Designing a minibinder for Utp24

The target is the 30S processome protein Utp24 from a Candidatus Bathyarchaeota archaeon.

Target sequence: MFLSLPLNKVDLLWKRLVKKVLVDSNFLFLPVSRGINIFSEVERLLNSKAEFIVLTPVFDEIKRLTLKTKKLKLRKNAIFALNLAEKLTRMDFESYGRTVDDCLVEAALKYGFIVATGDMKLRKKLRSLGVPVIYPRKSGKYLVLEGYVD

Starting binder: QSIYEITAEELKEALRLLRERGLISEEDLEEIAEVVEIIAQSKKMTRKAKNQTIDAILSYLERKARNNPEARRMVEEVRRRFKRRRQ

This is the structural model for those sequences.
């Protein structure tokens, strides 16, 4: 983003100070499905500003739901989630022959991301690999952080 | 004097206090002080970029100061003044 040497220092500091959070598709549905203000809640848990990152495979998964879901309410929810995803940092990530979950795990390990997901199976896998995870409790309107974040 | 110049001076004062209390390293003080001065003087940065960077710095200092009431109060006051000036 910044091209001159002084502005490069600004970008480097910002990247050091801001937490990187990789979001799963189901996490972006939480505002409409559970009434959770996900962005403010994540930053509250981390006590930090966060950059929210959506992988292209995750983005495409949400987009497919907007096109293929027949039930009107579920389609409207998918459109809302897609609109949220469009505002986030997009990261291209190779998905040849891999599931979306595998892409999330690989990206989190490669870049040291925190992962925000509503999927219990993915959460357990990420935690077994030492990846910090943010997820919704069974009930209520708040999120939980599991794992260490500096 | 712009809001960013005023805020930079307030942040530098907060940085010195945090350093004196051992809450940040000398390297942190130097790096952050340089960045706030760049923000204060830059004509190329957008207001959005300046605000985002200052918000990130404030959040970092609030974390570092959380267990020191004097430092916490100073950083929180800088944030309060910054938010008011932006309105």
């Amino acid at each position: 983003m910044f091209l001159s040497l002084p502005l490069n220092k600004v970008d480097l500091l910002w990247k050091r100070l801001v937490k990187k959070v990789l979001v799963d598709s189901n996490f972006l549905f939480l505002p409409v499905s559970r009434g959770i203000n996900i962005f403010s809640e994540v930053e509250r848990l981390l006590n930090s500003k966060a950059e929210f990152i959506v992988l292209t495979p995750v983005f495409d998964e949400i987009k497919r739901l907007t096109l293929k879901t027949k039930k009107l309410k579920l389609r409207k929810n998918a459109i809302f989630a897609l609109n949220l995803a469009e505002k986030l940092t997009r990261m291209d990530f190779e998905s040849y022959g891999r599931t979306v979950d595998d892409c999330l795990v690989e990206a989190a390990l490669k870049y040291g991301f925190i992962v925000a997901t509503g999927d219990m199976k993915l959460r357990k896998k990420l935690r077994s690999l030492g990846v910090p995870v943010i997820y919704p409790r069974k009930s209520g309107k708040y999120l939980v952080l599991e794992g260490y974040v500096d | 004097q712009s809001i960013y110049e005023i805020t930079a001076e307030e942040l530098k004062e907060a940085l010195r206090l945090l350093r004196e209390r051992g809450l940040i390293s000398e390297e942190d003080l130097e790096e952050i002080a340089e960045v706030v001065e760049i923000i204060a003087q830059s004509k190329k940065m957008t207001r959005k970029a300046k605000n985002q960077t200052i918000d990130a710095i404030l959040s970092y200092l609030e974390r570092k100061a959380r267990n020191n009431p004097e430092a916490r109060r100073m950083v929180e006051e800088v944030r309060r003044r910054f938010k008011r000036r932006r309105q």

Every structure and outcome here is a computed prediction, with nothing measured in a lab.

What happens when the starting binder, our first template, takes the mutations E34->A, A49->N, A56->S and R63->M? Predicted binding is much weaker. E34 had formed a salt bridge with the target's K9, and R63 a hydrogen bond with its S48, and neither replacement side chain can do the same. Position 56 only grazed the target, and 49 had no steady contact. The variant cannot be placed reliably, so the cause stays open.

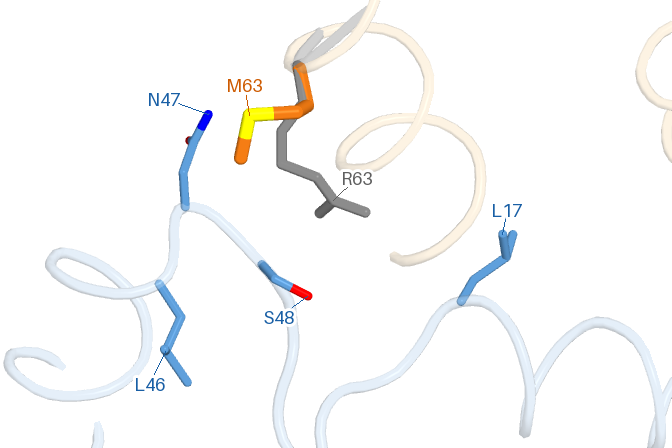
R63->M beside the target's L17, L46, N47 and S48, with the old side chain gray, the new one orange and target residues blue. These views use one predicted model apiece and draw its polar contacts as dashes; the text goes by what most predictions agree on, which may be fewer bonds.

How does the same template fare with I32->F, V35->A, T53->K and R80->E? It comes out behind in the prediction. I32 and V35, on the binder's second helix, and T53, on its third, had together covered the target's V10 and L13, while R80 made no steady contact. Changing size and charge around this hydrophobic patch may spoil the fit, though the new arrangement is uncertain.

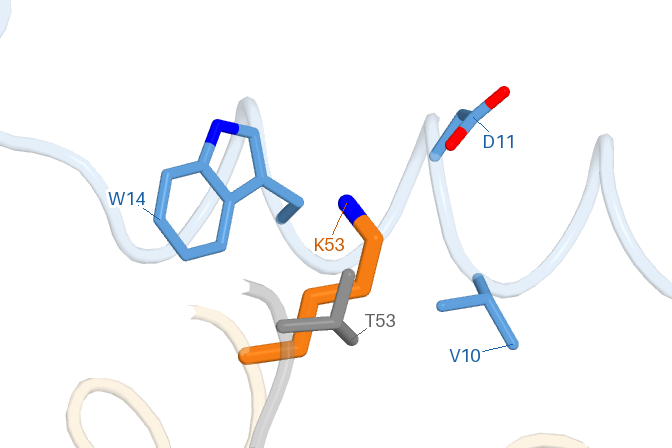
T53->K with the target's V10, D11 and W14.

What about I38->V, I57->L and S59->L? The trio is predicted to weaken binding. I38 had rested on the target's P6 and V10, and I57 on its L13, while S59 just brushed the target. Both isoleucine replacements stay hydrophobic, so shape may matter, but no dependable structure emerges to show it.

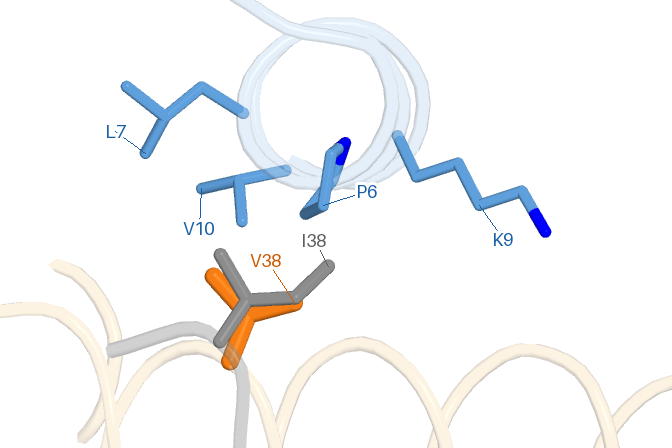
I38->V near the target's P6, L7, K9 and V10.

Where do K44->R, D55->N and I57->E lead? They bring a large predicted loss, and the binder's position becomes uncertain. K44 and D55 had only skimmed the target's L7 and K49, respectively. I57->E is the likeliest suspect, since it puts a charge where a hydrocarbon side chain met the target's L13.

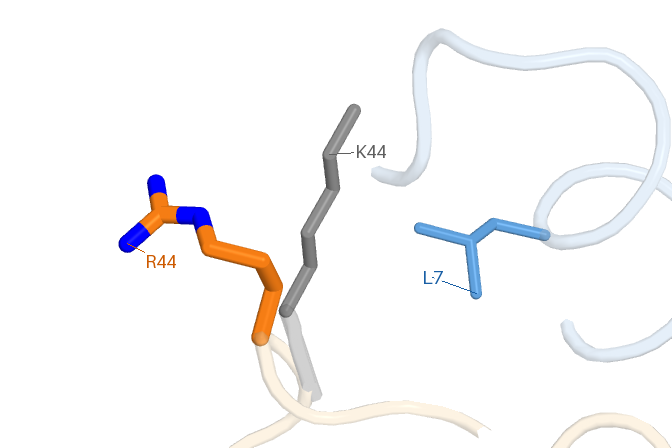
K44->R next to the target's L7.

What do E27->G, A49->R, A56->L and Y60->W do? Together they are predicted to strengthen binding. Where alanine hardly reached, L56 now nestles against the target's W14, L17 and V18, plausibly filling a hydrophobic gap. W60 keeps the tyrosine's contact with the target's L17, R49 adds a salt bridge to its D11, and position 27 still has no steady partner. The binder's T53 also gains packing and a hydrogen bond with W14. The credit cannot be divided, and all four mutations enter the template.

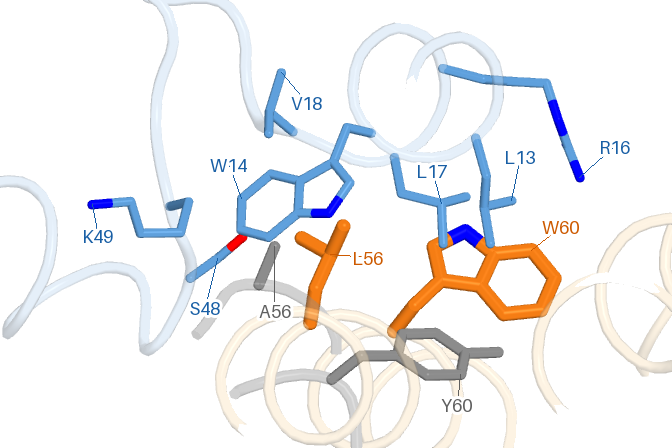
A56->L and Y60->W among target residues including W14, L17 and V18.

What is the effect of R63->I alone? Predicted binding is stronger. The arginine, on the third helix, had lain against the target's K19, positive beside positive. Isoleucine removes that likely repulsion and settles against the target's E43, N47, S48 and K49, a reminder that polar residues also offer carbon surfaces to pack on. The binder's L56 and S59 gain contact with K49, although S59 loses a hydrogen bond to the target's N47 and K64 a salt bridge to its D150. I63 joins the template.

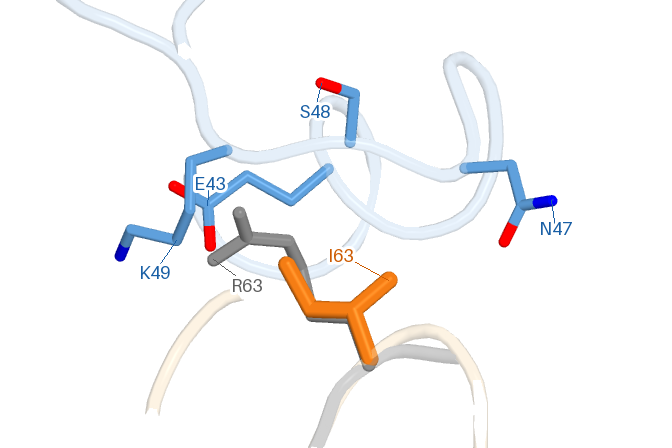
R63->I with the target's E43, N47, S48 and K49.

Does A33->G make a difference? Predicted binding is essentially unchanged. Neither residue has a steady target contact from this spot on the second helix. Glycine generally makes helices less stable, but no cost shows here, and the template keeps A33.

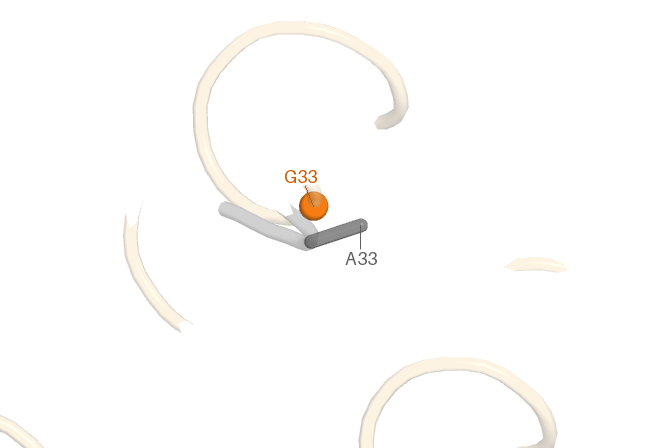
A33->G, with no target residue close enough to be drawn.

How do R49->S, L56->N and S59->I compare with the template? They fall far behind in the prediction, with no trustworthy placement. Serine cannot keep R49's salt bridge to the target's D11, and isoleucine adds bulk where S59 met its K49. Asparagine puts a polar amide where L56 covered the target's W14, L17 and V18, a plausible but unisolated cause.

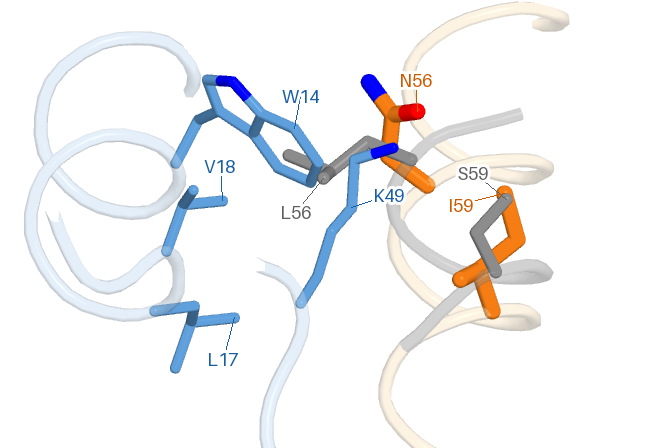
L56->N and S59->I beside the target's W14, L17, V18 and K49.

What follows from E31->Y, R49->E, L56->I and K64->L? The set is predicted to impair binding severely. Tyrosine cannot form E31's salt bridge with the target's R16, and E49 could repel its D11. Leucine lacks the amine that bonded K64 to the backbone of the target's N47, and isoleucine reshapes the hydrophobic contact at 56. With the complex poorly defined, any of these could contribute.

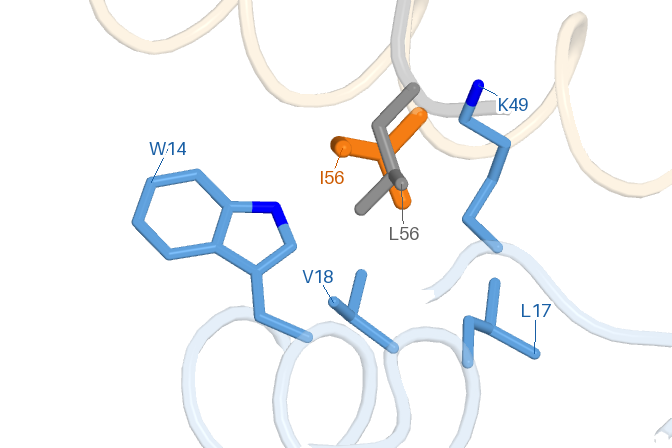
L56->I against the target's W14, L17, V18 and K49.

And if the template takes I32->E, E34->K and I57->F? The predicted loss is large. I32 and I57 both lay against the target's L13, which would now face a charge and a bulky ring. K34 would offer a like charge to the target's K9, formerly a salt-bridge partner. These are inferences, as the variant finds no reliable position.

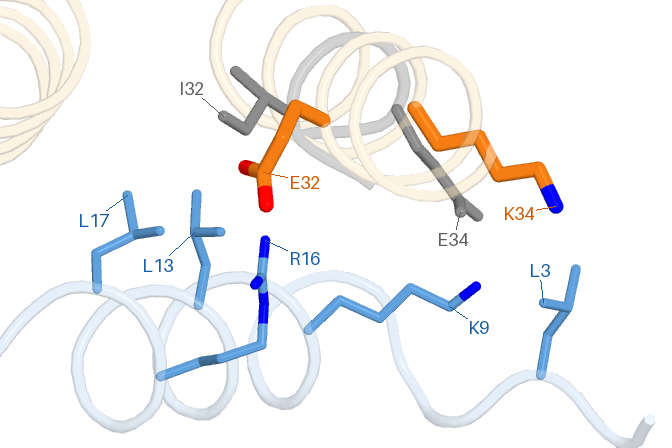
I32->E and E34->K near target residues including K9 and L13.

What does E34->D do by itself? The prediction stays about level. The shorter aspartate keeps the salt bridge to the target's K9 but no longer packs on it, while the binder's V35 picks up that contact. Charge appears to count for more than length here. The template retains E34.

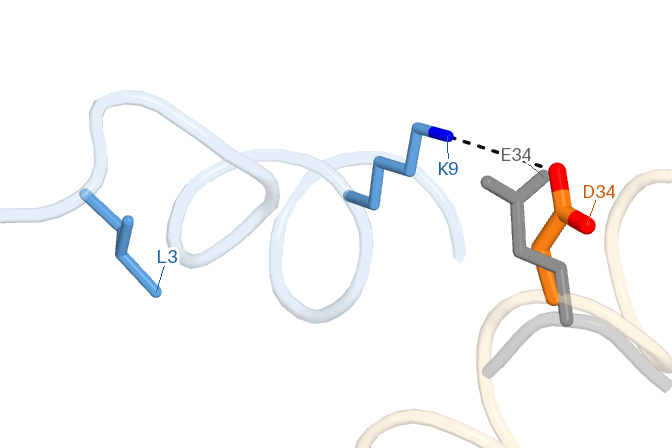
E34->D with the target's L3 and K9.

How does the design respond to E26->Q, R49->T and K64->R? The result is a predicted gain. Position 26 has no steady contact either way, and R64, like the lysine, leans on the target's N47 and hydrogen-bonds to its backbone. T49 gives up the arginine's contacts with the target's D11 and W14, so that salt bridge seems dispensable. The binder's W60 trades the target's K49 for S48. These contacts do not clearly explain the gain, but all three mutations pass into the template.

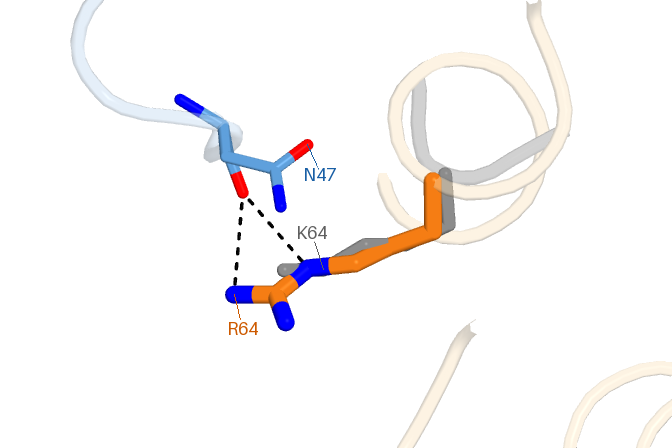
K64->R beside the target's N47.

What comes of the single mutation I63->Q? Predicted binding is far weaker, and the binder shifts. Glutamine leaves the isoleucine's site on the target's E43, N47, S48 and K49 and hydrogen-bonds to the backbone of its V149. The binder's R64 swaps its bond with N47 for a salt bridge to the target's D150, while S59 and W60 lose contacts. Isoleucine's compact nonpolar shape apparently holds this end in place, and the new polar bonds do not compensate.

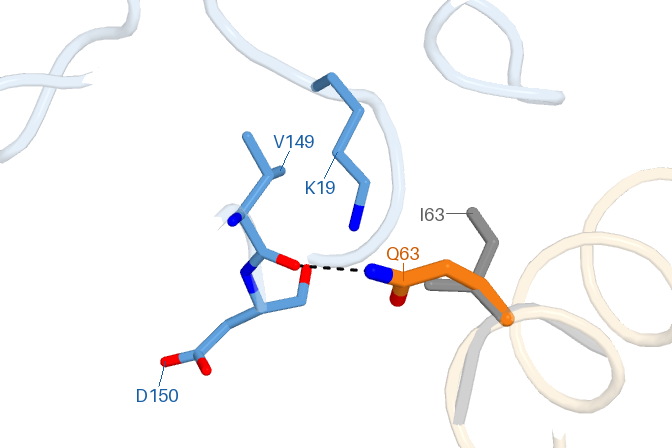
I63->Q with the target's K19, V149 and D150.

Where does the design stand with T53->W, L56->I, S59->Y and R66->D? It lands well behind in the prediction, by a large margin. W53 spreads over the target's V10, L13 and W14 but loses threonine's hydrogen bond to W14. I56 keeps the leucine's partners, and Y59 reaches the target's S48 as well as K49. D66 abandons the arginine's hydrogen bonds to the target's R44 backbone and N47, and the binder's I57 comes off L13. Added bulk may be a poor trade for those contacts.

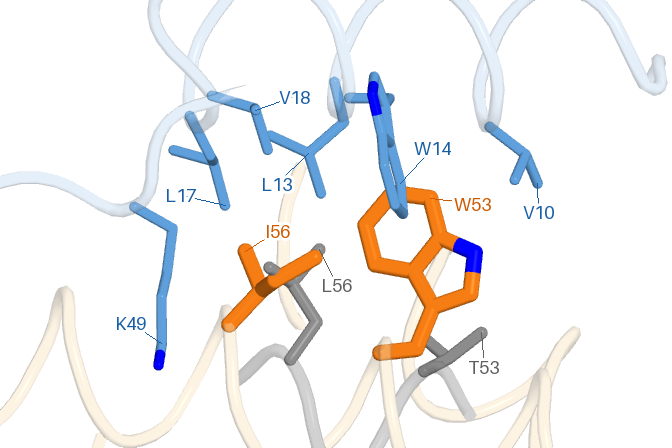
L56->I and T53->W among target residues including V10, L13 and W14.

What changes with Q1->P, E34->D and K44->E? There is no clear predicted gain or loss. Positions 1 and 44 lie in binder loops without steady target contacts, and D34 again keeps the salt bridge to the target's K9. The template stays as it is.

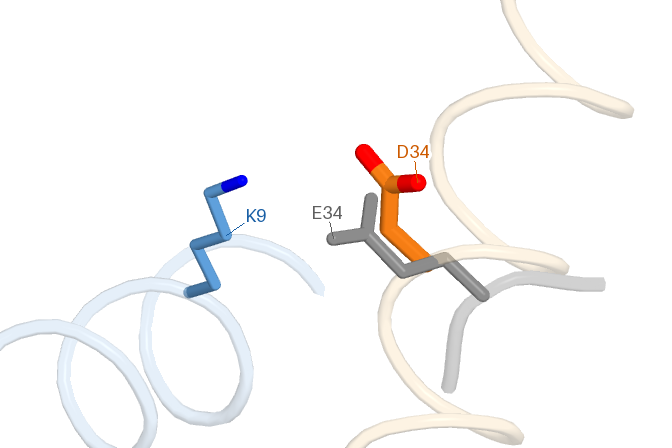
E34->D facing the target's K9.

What happens with I32->Y, Q52->M, I57->Y and R64->L? They are predicted to weaken binding sharply. Two tyrosines replace the isoleucines on the target's L13 and may crowd it. Methionine replaces a glutamine that rested on the target's W14, and leucine cannot make R64's hydrogen bond to its N47. The modelled complex is too uncertain to separate these effects.

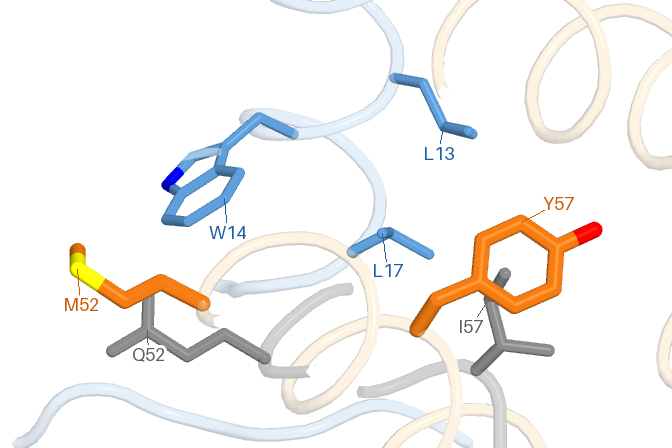
I57->Y and Q52->M near the target's L13, W14 and L17.

The best design overall is the template carrying E26->Q, E27->G, A49->T, A56->L, Y60->W, R63->I and K64->R. Its predicted binding is far stronger than the starting binder's, and its interface is modelled with confidence.

Final binder: QSIYEITAEELKEALRLLRERGLISQGDLEEIAEVVEIIAQSKKMTRKTKNQTIDLILSWLEIRARNNPEARRMVEEVRRRFKRRRQ

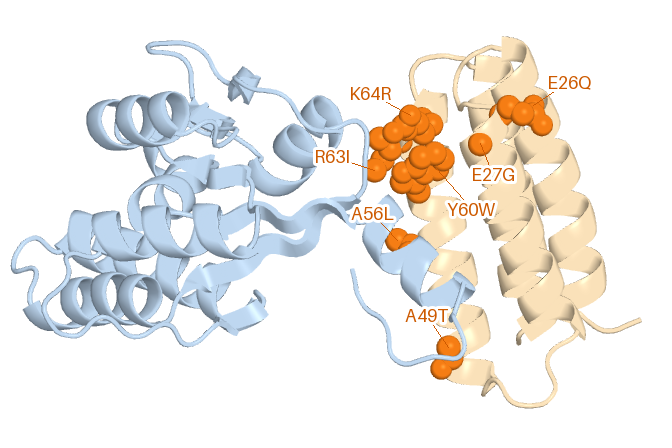
The whole final complex, with the target pale blue, the binder pale orange and side chains that differ from the start as orange spheres.

The predictions favor a binder that covers the target's V10, L13, W14, L17 and V18 with fitted hydrophobic side chains: I32, V35, L56, I57 and W60. Around them, acidic binder residues at 28 and 31 pair with the target's R16, either acid at 34 pairs with its K9, and T53 hydrogen-bonds to its W14. Near the target's N47, the best-supported choice is isoleucine at 63, tested alone against both arginine and glutamine, with R64 and R66 supplying hydrogen bonds nearby.

The predictions disfavor those two long polar residues at 63. More tentatively, because the mutations came in groups, they argue against charges or aromatic rings at 32 and 57, polar residues at 56, removing the negative charge at 31 or 34, and giving up the hydrogen-bond donors at 53, 64 and 66.